# Side-chain replacements in a minibinder against lumazine synthase 2

The target, 6,7-dimethyl-8-ribityllumazine synthase 2: MDPPAIEHPRFAKPQRVAFVQACWHRDVVEEARIAFMKEAEARHLTHVDVFEVPGSFEIPLHAQILAKTRRYTAIVAAGLVVDGGIYRHEFVADTVIKALMDVQLRTEVPVFSAVLTPQQFHETEVHYDFFRRHFAIKGVEVAEACANTLLGLERLRGQVAAGIA

The starting binder, 90 residues long: SNLDDIDFKNMTLEELKKEVDERSKKAIERFKKAGEMSEEADKELSDLLEFVQSFYKAFYLESPTEFSNRGFLEFMDEYLDKIFDKHFGR

The site centred on a target helix presenting Val126, Phe130, Phe131 and His134, bordered by the charged Asp129 and Arg133. Ile137, Lys138 and Glu141 lay farther along it, and a strand and loop spanning Val115 to Gln120 ran nearby. The binder faced this surface with its second and third helices.

All structures and binding outcomes here were computed predictions, not measurements. Each mutant was made from the best design so far and compared with it.

## Y79L

Binder Tyr79, in helix 3, rested against target Val126 and Asp129. With leucine in its place, the modelled interaction got weaker. The mutant could not be placed reliably on the target, but leucine may have lacked the reach and the polar tip to suit a spot beside an aspartate.

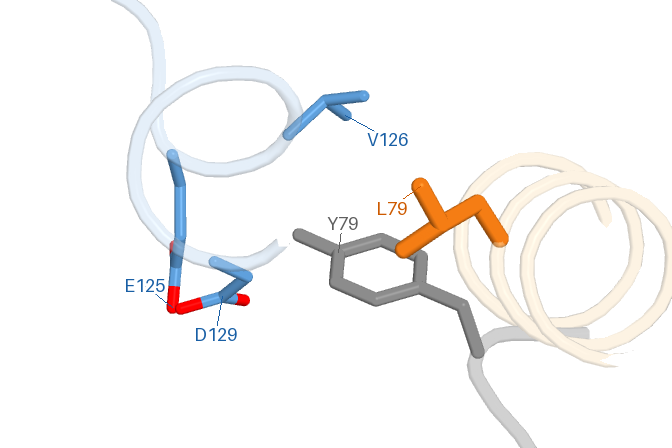
Y79L, with the old side chain in gray, the new one in orange, and target Glu125, Val126 and Asp129 in blue. These views use one predicted model apiece and draw its polar contacts as dashes; the text follows the consensus of the predictions, so the two can differ.

## F75V

Phe75, in the binder's third helix, lay across target Val126, Asp129, Phe130 and Arg133. Replacing it with valine weakened the modelled interaction and left the binding geometry uncertain. Valine was probably too short to cover that patch, and its branched beta carbon is also a poor fit for helices.

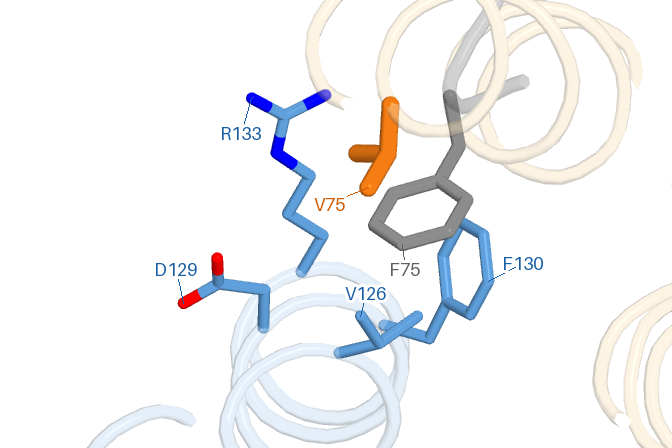
F75V beside target Val126, Asp129, Phe130 and Arg133.

## F51E

This replacement put glutamate in helix 2, where binder Phe51 had contacted target Val126, His127 and Phe130. The modelled interaction became weaker. No dependable arrangement emerged, though a likely cost was pushing a charge onto a largely nonpolar surface.

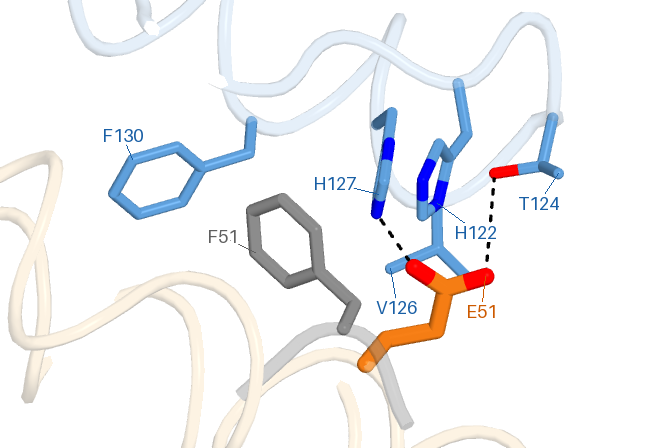
F51E with nearby target residues, including Val126, His127 and Phe130.

## Y79R

Arginine replaced binder Tyr79, the neighbour of target Val126 and Asp129. The strength of the modelled interaction was about unchanged, so the start remained the best design so far.

Arg79 formed salt bridges with target Glu125 and Asp129. The binder also shifted, gaining contacts with the target loop from Pro118 to Gln120, while its Phe59 left target Phe130 and His134 and its Glu74 lost a salt bridge to target Arg133. The gains and losses may have cancelled.

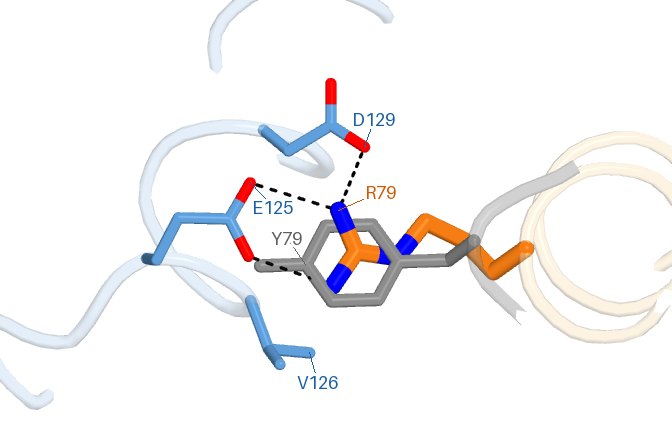
Y79R next to target Glu125, Val126 and Asp129.

## S63T, F75A and Y79F

Three binder residues changed together: loop residue Ser63, which grazed target His134, and Phe75 and Tyr79, which between them covered target Val126, Asp129, Phe130 and Arg133. The result was a weaker modelled interaction, with no trustworthy placement. Losing the ring at position 75 is a plausible cause, given F75V, but the three effects could not be separated.

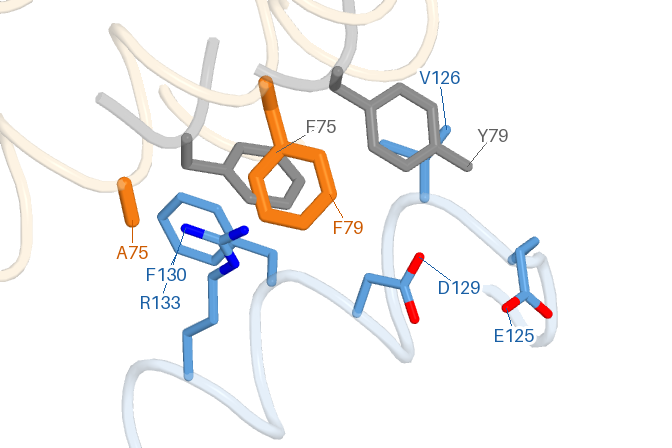
F75A and Y79F with target Glu125, Val126, Asp129, Phe130 and Arg133.

## F75L

Here leucine took over from binder Phe75 on the target patch of Val126, Asp129, Phe130 and Arg133. The modelled interaction held roughly steady, and the replacement was not kept. Leu75 retained all those partners except Val126, while binder Lys82 lost its salt bridge to target Asp129. A sufficiently long aliphatic side chain could apparently stand in for the ring.

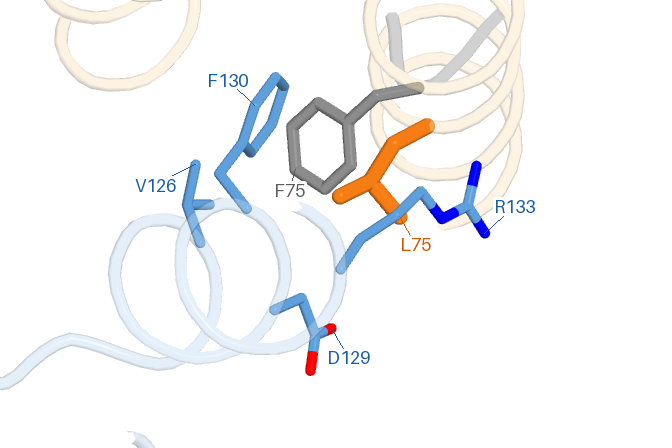
F75L against target Val126, Asp129, Phe130 and Arg133.

## F59L

Binder Phe59, in helix 2, leaned on target Phe130 and His134. Changing it to leucine strengthened the modelled interaction, and this mutant became the best design so far.

Leu59 only brushed those two residues, but binder Thr65 now reached target Glu141. The smaller side chain may have let the adjoining binder loop settle closer to the target, so that the benefit appeared away from the replacement itself.

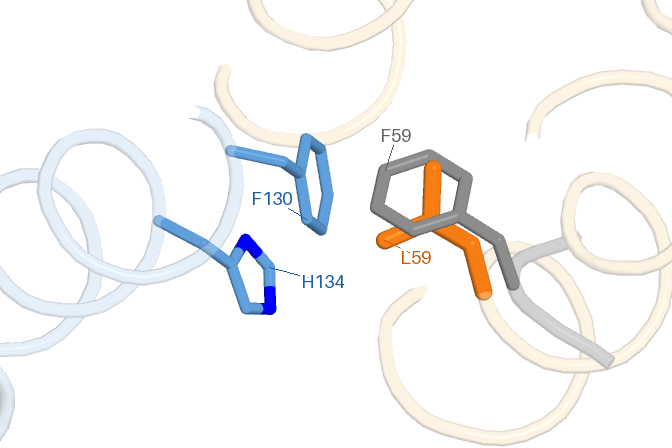
F59L beside target Phe130 and His134.

## F51Y

On the design carrying F59L, this replacement added a hydroxyl to binder Phe51, whose ring met target Val126, His127 and Phe130. The modelled interaction got much weaker. There was no reliable complex to inspect, but the hydroxyl may have found neither room nor a hydrogen-bond partner.

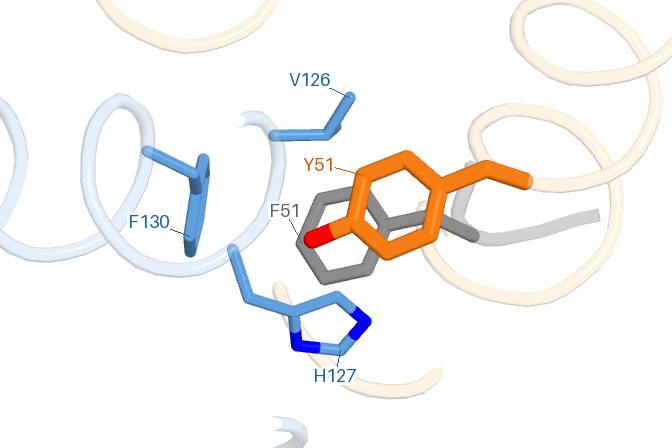
F51Y among target Val126, His127 and Phe130.

## F55N

Binder Phe55, in helix 2, sat against target Phe130 and Phe131 before it was replaced with asparagine. The modelled interaction grew much stronger, and F55N was carried forward with F59L.

Asn55 hydrogen-bonded to the backbone of target Gln119 and Gln120 and lay against Gln120, which also gained a hydrogen bond from binder Glu50. Binder Phe51 traded target Val126 for Phe131, and binder Phe75 gave up target Asp129 and Arg133. Loops often leave backbone groups unpaired, and a short amide probably satisfied these in a way that a phenyl ring could not.

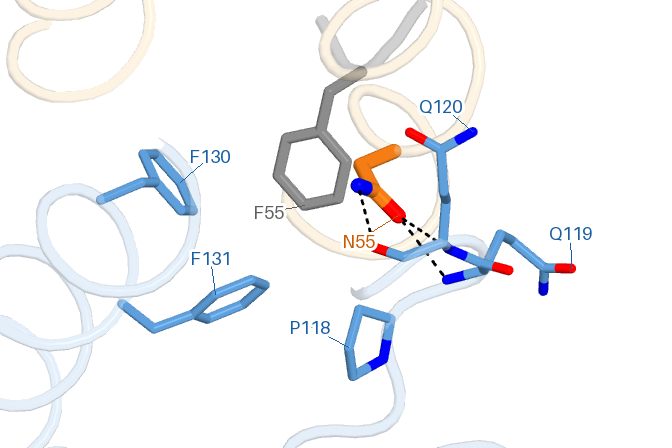
F55N with target Pro118, Gln119, Gln120, Phe130 and Phe131.

## N55L, T65Y and F75W

In the binder, Asn55 bonded to the target loop, Thr65 hydrogen-bonded to target Glu141, and Phe75 touched target Val126 and Phe130. Replacing all three made the modelled interaction far weaker, and no convincing complex was predicted. Leucine cannot make asparagine's side-chain hydrogen bonds, and the two larger rings may have crowded the interface, but no single cause was isolated.

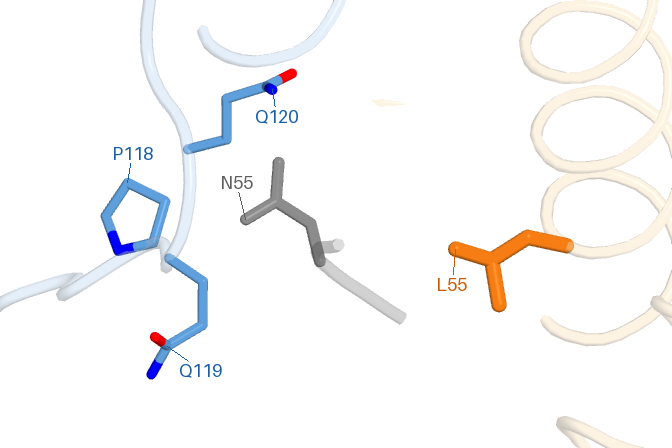
N55L, with the mutant overlaid on the earlier design's pose, near target Pro118, Gln119 and Gln120.

## S63E

By now, Ser63 in the binder loop contacted target Lys138 and hydrogen-bonded to target Glu141. With glutamate there, the modelled interaction weakened sharply.

Glu63 found no stable partner, and neighbouring binder Glu62 lost its hold on target Leu116 and Thr117. Repulsion from target Glu141 may have outweighed any attraction to Lys138 and unsettled this end of helix 2.

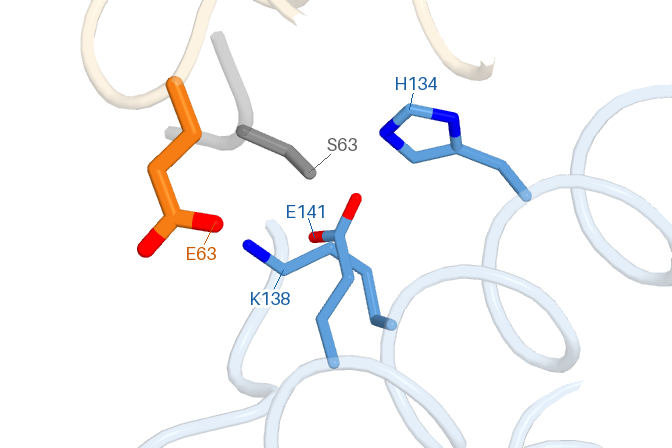
S63E near target His134, Lys138 and Glu141.

## L59F, E62Q and S63G

Binder Leu59 touched target Phe130 and His134, Glu62 in the same binder helix engaged target Leu116, Thr117 and Lys138, and binder Ser63 met target Lys138 and Glu141. Together, the replacements gave a much weaker modelled interaction.

Phe59 added a contact with target Phe131, Gln62 kept the bonds to target Thr117 but not the backbone bond to Lys138, and Gly63 only skimmed that lysine. Reversing F59L and losing polar bonds could both have contributed, although the largely preserved contacts did not explain so large a drop.

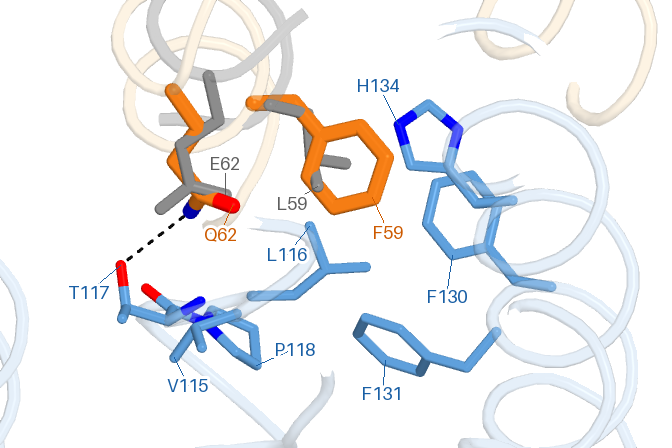
E62Q and L59F with target Val115 to Pro118, Phe130, Phe131 and His134.

## A58G, S63Y and F75L

Ala58, in binder helix 2, lightly touched target Thr117 and Gln119. It was replaced along with binder Ser63, at target Lys138 and Glu141, and binder Phe75, at target Val126 and Phe130. The modelled interaction came out far weaker.

The binder moved, with Tyr63 reaching target Phe112, Ser113, Val142 and Ala145, and Leu75 sliding toward target His134 and Ile137. Binder Leu59 lost target Phe130, and binder Glu62 lost target Leu116 and the Thr117 backbone. The new contacts seemingly did not make up for those displaced.

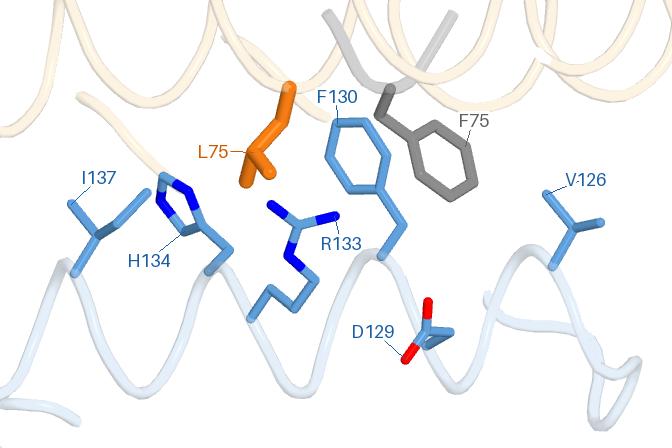
F75L along the target helix, with Val126, Asp129, Phe130, Arg133, His134 and Ile137.

## F75D

Aspartate replaced binder Phe75, which lay on target Val126 and Phe130. This greatly weakened the modelled interaction and left the binder without a well-defined position. Although target Arg133 was nearby, a short carboxylate presumably sacrificed nonpolar packing and risked repulsion from target Asp129.

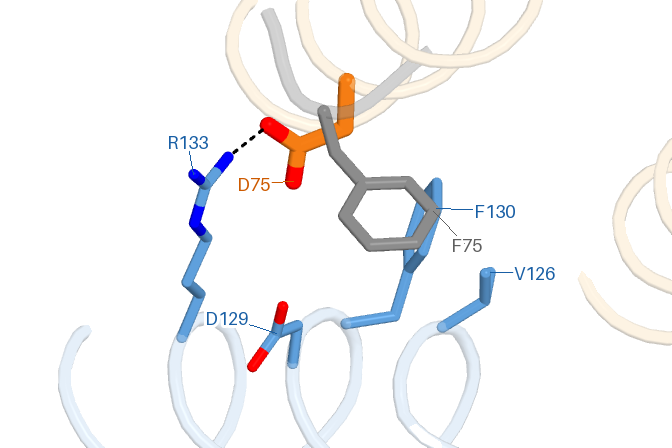
F75D facing target Val126, Asp129, Phe130 and Arg133.

## F51L

Binder Phe51, nestled against target His127, Phe130 and Phe131, was changed to leucine. The modelled interaction got weaker. Leu51 kept target His127 and Phe130 but exchanged Phe131 for Val126, and binder Ser68 lost a hydrogen bond to target Glu141. Being nonpolar was apparently not enough, perhaps because a flat ring fitted this aromatic cluster better.

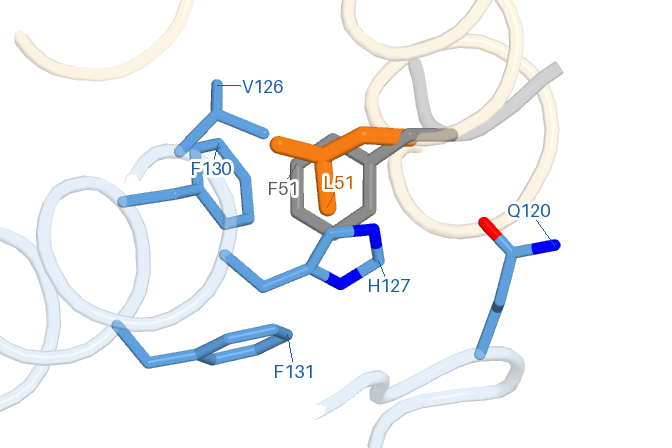
F51L with target Gln120, Val126, His127, Phe130 and Phe131.

## S63G, F67A and G71F

Binder Ser63 contacted target Lys138 and Glu141, while Phe67 and Gly71, in binder helix 3, made only glancing contact with target Ile137. With all three replaced, the modelled interaction got stronger, and the set was kept.

Phe71 spread over target Phe130, Arg133, His134 and Ile137. The Gly63 backbone hydrogen-bonded to target Lys138, and Ala67 stayed at the margin, near target Ile137 and Glu141. Filling the space left by a glycine is an attractive explanation, but G71F was never tested alone. S63G had also appeared in a mutant that fared much worse, so its own effect remained unknown.

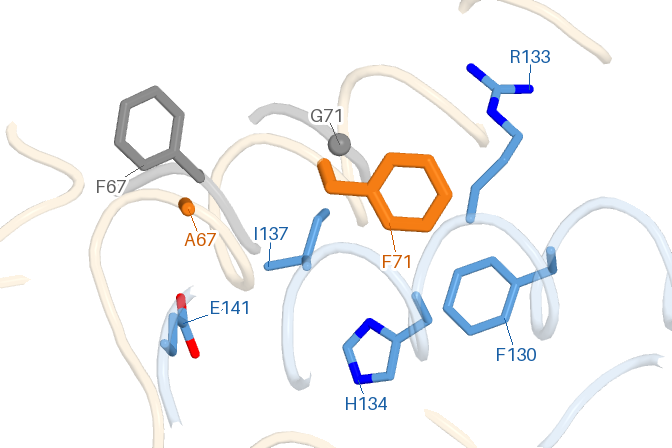
G71F and F67A beside target Phe130, Arg133, His134, Ile137 and Glu141.

## The design with F55N, F59L, S63G, F67A and G71F

This last mutant ranked best overall, with a modelled interaction much stronger than that of the start and a confidently predicted interface.

Its sequence: SNLDDIDFKNMTLEELKKEVDERSKKAIERFKKAGEMSEEADKELSDLLEFVQSNYKALYLEGPTEASNRFFLEFMDEYLDKIFDKHFGR

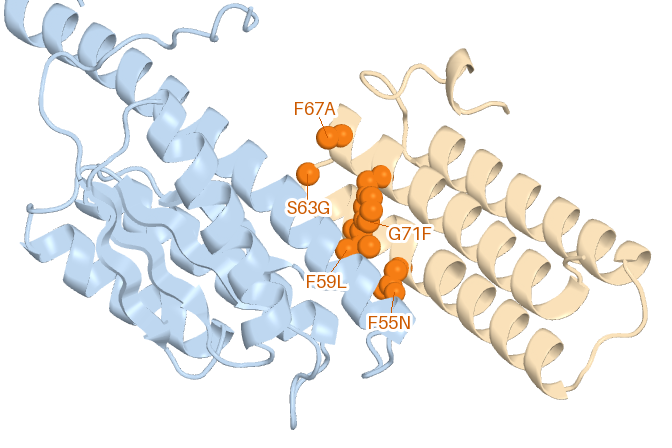
The whole final complex, with the target in pale blue, the binder in pale orange and the side chains that differ from the start as orange spheres.

## What this target wants from a binder

The predictions favoured a nonpolar core around target Phe130, supplied by binder Phe51, Leu59, Phe71, Phe72 and Phe75. Binder position 51 preferred phenylalanine to every alternative tried, position 59 did better with leucine than with phenylalanine, and position 75 accepted either in the starting design. Phe71 was supported only as part of a group.

Around that core, they favoured matched polar groups: binder Asn55 and Glu50 at the target loop around Gln120, binder Glu62 at target Thr117, and binder Thr65 at target Glu141. Of these, only Asn55 was tested by a single replacement. Binder position 79 suited a long side chain with a polar tip, tyrosine or arginine, facing target Asp129, and the leading designs kept position 63 small.

The predictions argued against acidic residues at binder positions 51, 63 and 75, an added hydroxyl at 51, a short side chain at 75 and leucine at 79. They also argued against a phenyl ring at 55, where a small amide could pair with the target's backbone.